# Reshaping a nanobody against phosphoribosylaminoimidazole carboxylase

Let's begin with a lysine, a positive charge on a helix otherwise rich in alanine and isoleucine. It belonged to our target, phosphoribosylaminoimidazole carboxylase, an enzyme of purine biosynthesis. Nobody made or tested these nanobodies; every structure and binding effect was computed.

The target sequence: MKHINQKKIAIIMGSKIISAHRTPDKLFKFAESAKTTGYHVLIAGAGGAAHLPGMLASKTLLPILGVPVETKQLRGLDSLYSIVQMPAEVPVGTLAIGKFGAINAAILAAQILSLNDSNLSIESKKIN

The starting nanobody: QVQLVESGGGLVQPGGSLRLSCAASGSGVISLLSGWYRQAPGKQRELVAHITSAGRTNYADSVKGRFTISRDNAKNTVYLQMNSLKPEDTAVYYCNEISYDDDAGDNPFDGIYYSWGQGTQVTVSS

Predicted starting complex, target first:
């Protein structure tokens, strides 16, 4: 009763506080409970060995939008390849490196949440 | 920070028209996506229309052809023209904005904000 849930977007940034490599248990716990907490789309940014978006995607069926963060040595190409090159069945929708990617992820998440639920049910039989 | 103020709601008969306004105030931010949502009693908030800074629009199926979203960048104001109103359009209408602060730090998400107005009531009744 406490929470009249609107569809929510979470923004998760690879950092000292939340890291796929340093706090994996915290990341997985967040991912596993994200839907019941009220999130419908997760936006995940990471740089370098940017495994955060993929690790989120392995623990939830919510859509993940990945944003590669620019890096000094490789200008974010390491980030991009770490995020976009997901194996089949574990997708991360990957946006541009850096600021434009973050902007477009935010817009795309809102666009996804604005879709009619009846259209979603028509499409849901494709895989299983 | 962006503050959004809706206006233009009211009571109108079926078939009538209203124009909602959403004025944005705040400095140093760029509007990325603006929109109108509505919430009828006992229902979840739903999208009515979006408009990008470049003017690209999208509408809920239930309002296509009747509602038009537009923006006036000089006034930092987004409008919703509502024509051919029906009783089922009765709701509180909220404006929403995704905005960007160009002076954000190194984290590309630091400057991205989702903002909501307080809402304006639209009642369509005979």
């Amino acid at each position: 009763m406490k929470h009249i849930n609107q569809k929510k977007i979470a923004i998760i940034m690879g950092s000292k506080i939340i890291s796929a490599h340093r706090t994996p248990d915290k990341l997985f716990k967040f991912a596993e409970s994200a839907k019941t907490t009220g999130y419908h789309v997760l936006i995940a940014g990471a740089g370098g060995a940017a495994h955060l978006p993929g690790m989120l995607a392995s623990k939830t069926l919510l859509p993940i939008l990945g944003v590669p963060v620019e890096t000094k040595q490789l200008r974010g190409l390491d980030s991009l390849y770490s995020i976009v090159q997901m194996p089949a069945e574990v997708p991360v929708g990957t946006l541009a490196i850096g600021k434009f990617g973050a902007i477009n992820a935010a817009i795309l998440a809102a666009q996804i949440l604005s879709l009619n639920d009846s259209n979603l049910s028509i499409e849901s039989k494709k895989i299983n | 920070q962006v503050q959004l103020v809706e206006s233009g709601g009211g009571l109108v008969q079926p078939g009538g028209s209203l124009r909602l306004s959403c004025a944005a105030s705040g400095s140093g931010v760029i509007s990325l996506l603006s929109g109108w949502y509505r919430q009828a009693p006992g229902k979840q908030r739903e999208l009515v229309a979006h408009i990008t800074s470049a003017g690209r629009t999208n509408y809920a199926d239930s309002v296509k052809g009747r509602f038009t979203i537009s923006r006036d960048n000089a006034k930092n104001t987004v409008y919703l023209q509502m024509n051919s109103l029906k009783p089922e359009d009765t709701a509180v209408y909220y404006c929403n904005e995704i905005s960007y602060d160009d002076d954000a730090g190194d984290n590309p998400f630091d400057g991205i904000y989702y903002s909501w107005g307080q809402g304006t009531q639209v009642t369509v009744s005979s």

We'll number each chain sequentially, without an antibody numbering scheme. Our lysine, target K99, formed a salt bridge with binder D102. Binder L32, I98, Y100 and I112 lay along the same helix, while F109 reached the neighbouring strands. Each step mutated the best design so far, which we'll call the reference.

## Step 1: N to M at position 58, Y to V at position 114

The predicted interaction with the target suffered. In CDR3, binder Y114 had rested against target I9 and A106, hydrogen-bonding to the latter's backbone; valine, probably too short, made no lasting contact. Neither residue at CDR2 position 58 engaged the target steadily. The nanobody shifted, its I98 left target A106, and we kept the reference.

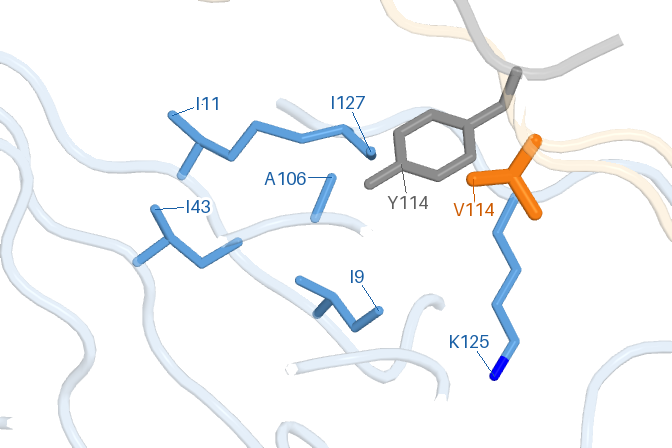
Y to V at position 114, old side chain gray and new orange, with target residues including I9, I11 and A106 in blue. Each close-up shows one of several predicted models, with close polar atoms joined by dashes; a bond that most other predictions lack is treated as absent in the text.

## Step 2: I to V at position 98, Y to W at position 114

Here the mutations kept predicted binding about steady. The pose moved, and tryptophan added target I11 and I43 but lacked tyrosine's hydrogen bond. Binder V98 held target A106 and let go of I107. Gains and losses may have cancelled, and the reference stayed.

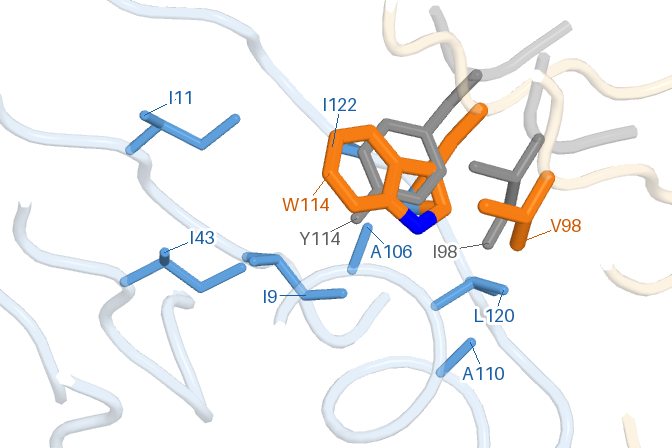
Y to W at position 114 and I to V at position 98, with target I9, I11, I43 and A106.

## Step 3: F to H at position 109, Y to F at position 114

The outcome was a large predicted loss of binding, with no reliable pose, so both mutations were dropped. Binder F109 had occupied a greasy pocket of target I11, M13, I43, G45, V67 and A102. Polar histidine plausibly suited it poorly, though position 114 also lost its hydroxyl.

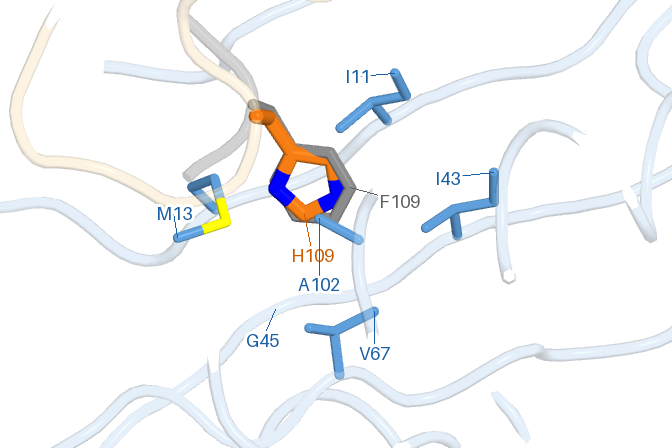
F to H at position 109, with target I11, M13, I43 and V67.

## Step 4: Y to F at position 100, Y to A at position 114

The modelled interaction suffered badly, and the nanobody could not be placed with confidence. Binder Y100 had leaned on target K99 and I103. Phenylalanine removed its hydroxyl while alanine removed the whole ring at 114; either could have mattered. We kept neither.

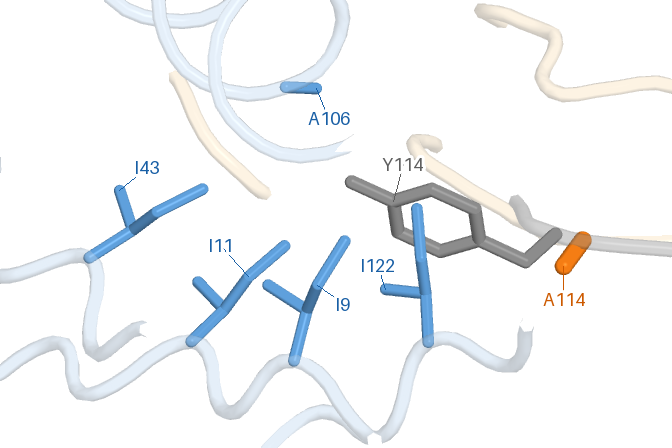
Y to A at position 114, with target I9, I11 and A106.

## Step 5: D to L at position 102, I to R at position 112

Here the pair sharply lowered predicted binding, left the pose uncertain and was discarded. Leucine could not replace the salt bridge to target K99, and arginine brought charge where binder I112 had touched target A102 and A106. Both look like chemical mismatches.

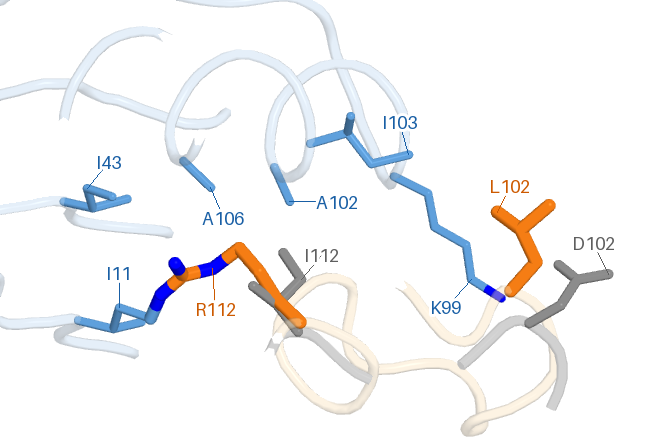
I to R at position 112 and D to L at position 102, with target K99, A102 and A106.

## Step 6: L to S at position 32, D to N at position 102

The outcome was no real change in predicted binding, and the reference stood. In CDR1, serine only grazed target I103 and I107, where leucine had packed. Asparagine merely brushed target K99. Binder P108 gained target G98, perhaps compensating, but the salt bridge appeared dispensable here.

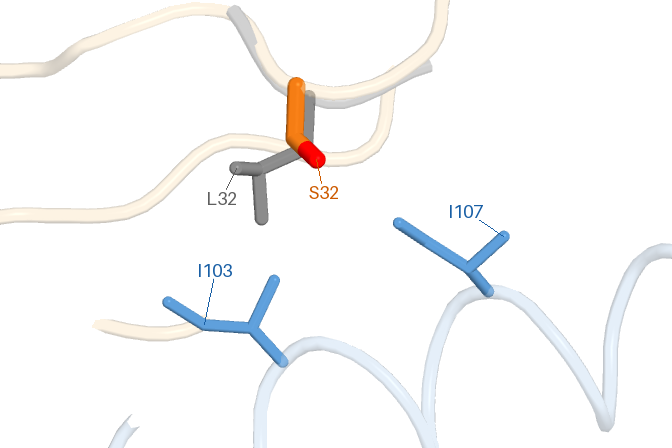
L to S at position 32, with target I103 and I107.

## Step 7: L to M at position 32, I to R at position 98

The predicted interaction suffered heavily, and no trustworthy pose emerged. Methionine preserved the greasy character facing target I103 and I107, whereas arginine put charge where binder I98 had met target A106 and I107. Arginine is the likelier suspect, though untested alone. Neither went forward.

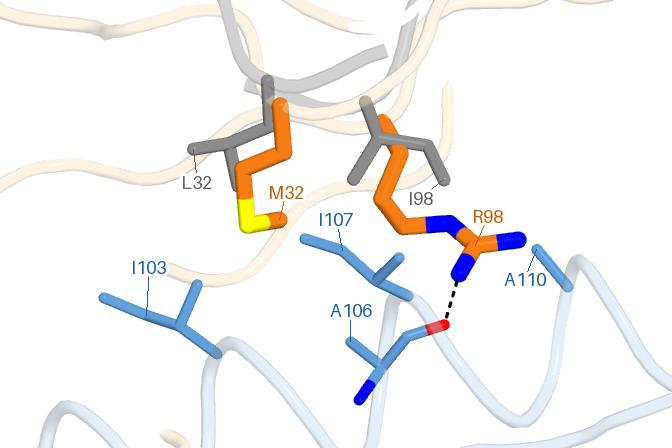
I to R at position 98 and L to M at position 32, with target I103, A106 and I107.

## Step 8: F to L at position 109, D to E at position 110

Here the mutations raised predicted binding, and this became the reference. Leucine kept phenylalanine's pocket partners except target G45. The longer glutamate reached target M13, where aspartate had made no lasting contact. Binder P108 settled against target G98, K99 and A102, while I112 left A102. The loop may have seated better, but we can't divide the credit.

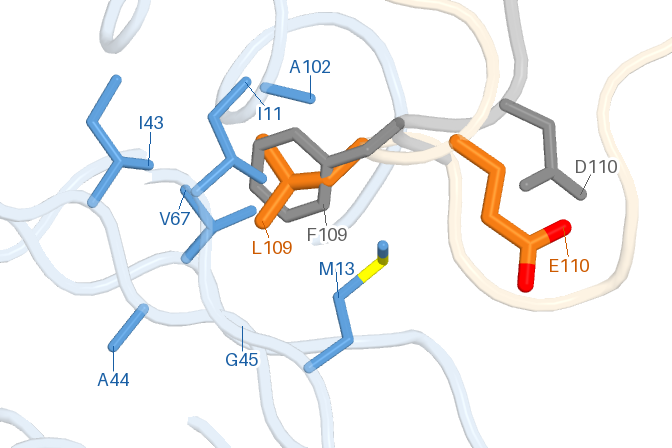
F to L at position 109 and D to E at position 110, with target I11, M13, I43 and V67.

## Step 9: N to F at position 107, I to F at position 112

The outcome was a steep loss of predicted binding, without a dependable pose. Binder N107 had touched target M13, and I112 by now lay against target I11, I103 and A106. Two added rings may have crowded the loop. The reference remained.

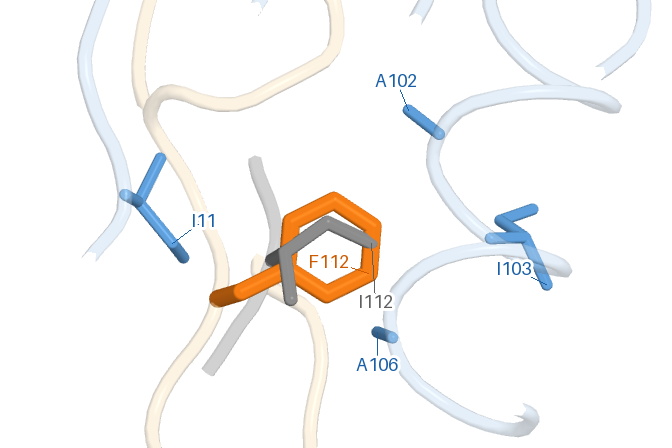
I to F at position 112, with target I11, I103 and A106.

## Step 10: L to I at position 32, Y to L at position 114

The predicted interaction benefited, and both mutations entered the reference. Binder I32 touched target I103 and I107, where leucine had lately reached only I103. Binder L114 exchanged tyrosine's contacts with target I9 and A106 for L120, S121 and I122.

Now look at the framework. Binder Y37 met target N119, and binder L47 formed a backbone-to-backbone hydrogen bond with target D117. Binder N58 replaced Y37 as hydrogen-bond partner of target S114, while binder I98 left target A106. This wider rearrangement may explain the gain.

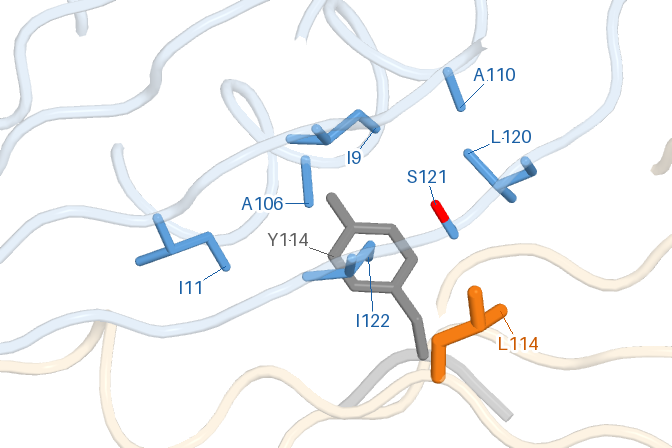
Y to L at position 114, with target I9, A106, L120, S121 and I122.

## Step 11: Y to R at position 100, P to R at position 108

Here the pair greatly lowered predicted binding, gave no credible pose and was set aside. Binder Y100 and P108 had both touched target K99, with the proline also against V69, G98 and A102. Two arginines beside that lysine probably brought repulsion and excess bulk.

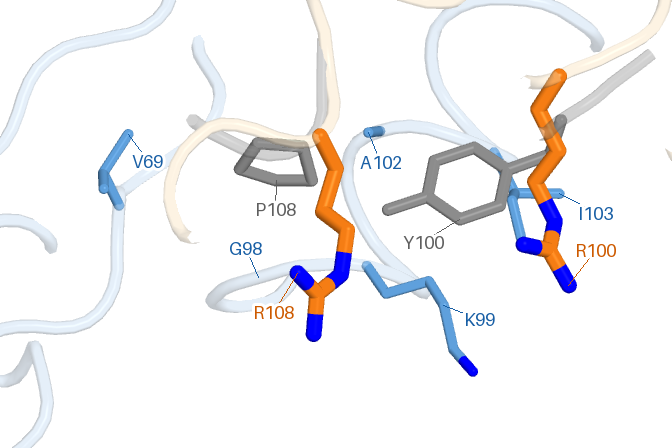
P to R at position 108 and Y to R at position 100, with target V69, K99 and I103.

## Step 12: I to V at position 30, Y to I at position 100

The outcome was a large drop in modelled binding, and the reference held. Binder position 30 lost its faint touch on target K99. Isoleucine at 100 retained K99 but missed target I103, perhaps lacking the ring's reach. Framework contacts with target D117, N119 and L120 also disappeared.

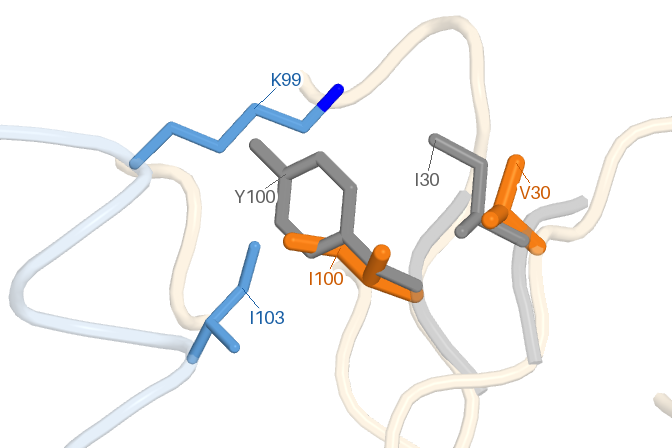
Y to I at position 100 and I to V at position 30, with target K99 and I103.

## Step 13: D to N at position 102, P to S at position 108

The predicted interaction suffered severely, so we kept neither mutation. The salt bridge to target K99 became a hydrogen bond, and serine only skimmed target V69 and A102. Since asparagine was tolerated in step 6, losing proline's packing and rigidity seems the likelier cause, though the background differed.

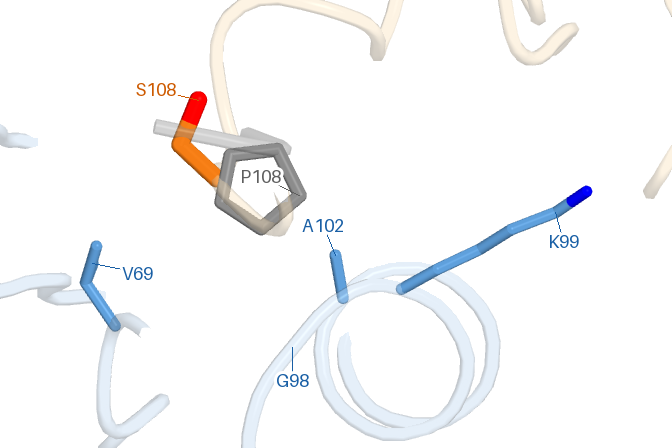
P to S at position 108, with target V69, G98, K99 and A102.

## Step 14: Y to F at position 100, L to F at position 109

Here the mutations markedly lowered predicted binding and were dropped. Both phenylalanines kept their predecessors' partners, so local contacts don't explain it. Elsewhere, binder I112 regained target A102, but N58 lost target S114, and E110 lost both target M13 and a salt bridge to K126.

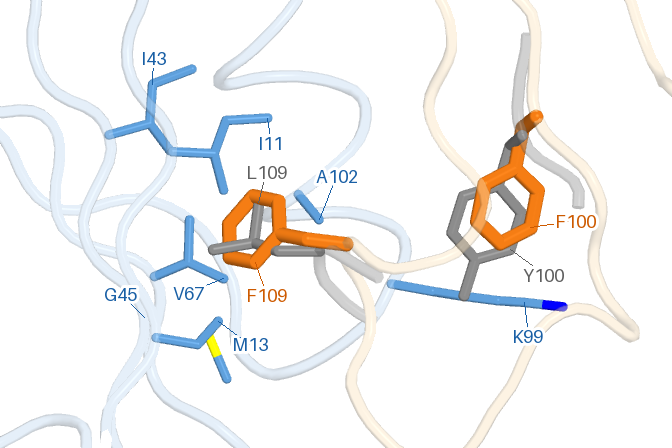
L to F at position 109 and Y to F at position 100, with target I11, M13, K99 and I103.

## Step 15: D to N at position 102, P to R at position 108

The outcome was a major loss of predicted binding, leaving the reference unchanged. Asparagine scarcely reached target K99, and arginine kept only K99 of proline's partners. Binder I98 and I112 regained target A106 and A102, respectively, but framework contacts with target D117, N119 and L120 vanished. Again, losing proline plausibly unsettled the loop.

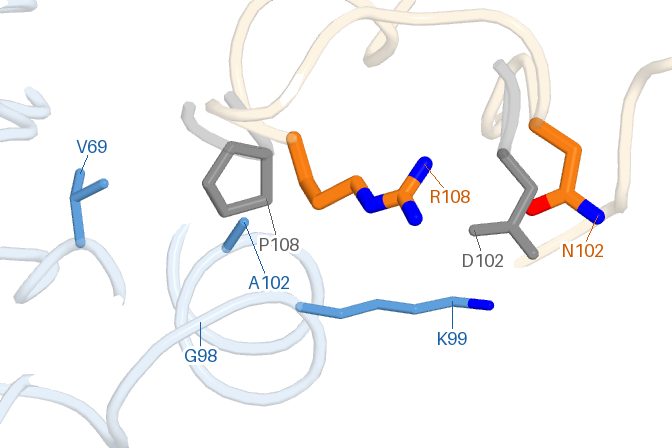
P to R at position 108 and D to N at position 102, with target V69, G98, K99 and A102.

## What the target wants

The best design came from step 10 and carried I32, L109, E110 and L114. Its predicted binding was far better than the start's, with a confidently modelled interface.

The final nanobody: QVQLVESGGGLVQPGGSLRLSCAASGSGVISILSGWYRQAPGKQRELVAHITSAGRTNYADSVKGRFTISRDNAKNTVYLQMNSLKPEDTAVYYCNEISYDDDAGDNPLEGIYLSWGQGTQVTVSS

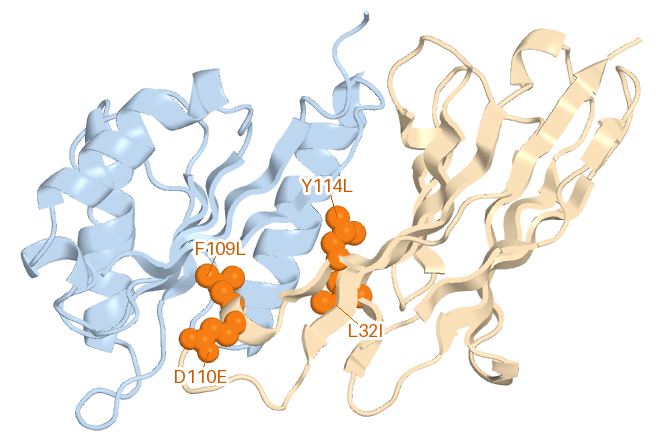
The final complex, target pale blue and binder pale orange, with side chains changed from the start as orange spheres.

So what do the predictions favor? Remember that mutations came in pairs, so each preference is an inference.

They favor medium-sized aliphatic residues on the binder: L109 in the pocket around target I11, M13, I43 and V67; I112 against I11 and A106; I32 against I103 and I107; and I98 and L114 against L120 and I122. Around target K99, they favor binder Y100 and P108, with D102 supplying a possibly dispensable salt bridge. At the edges, they favor binder E110 paired with target K126, and binder Y37, L47 and N58 along the target's stretch from S114 to L120.

They argue against arginine at binder positions 98, 100, 108 or 112, histidine at 109, added rings at 107 and 112, very short side chains at 114, and replacing Y100 or P108.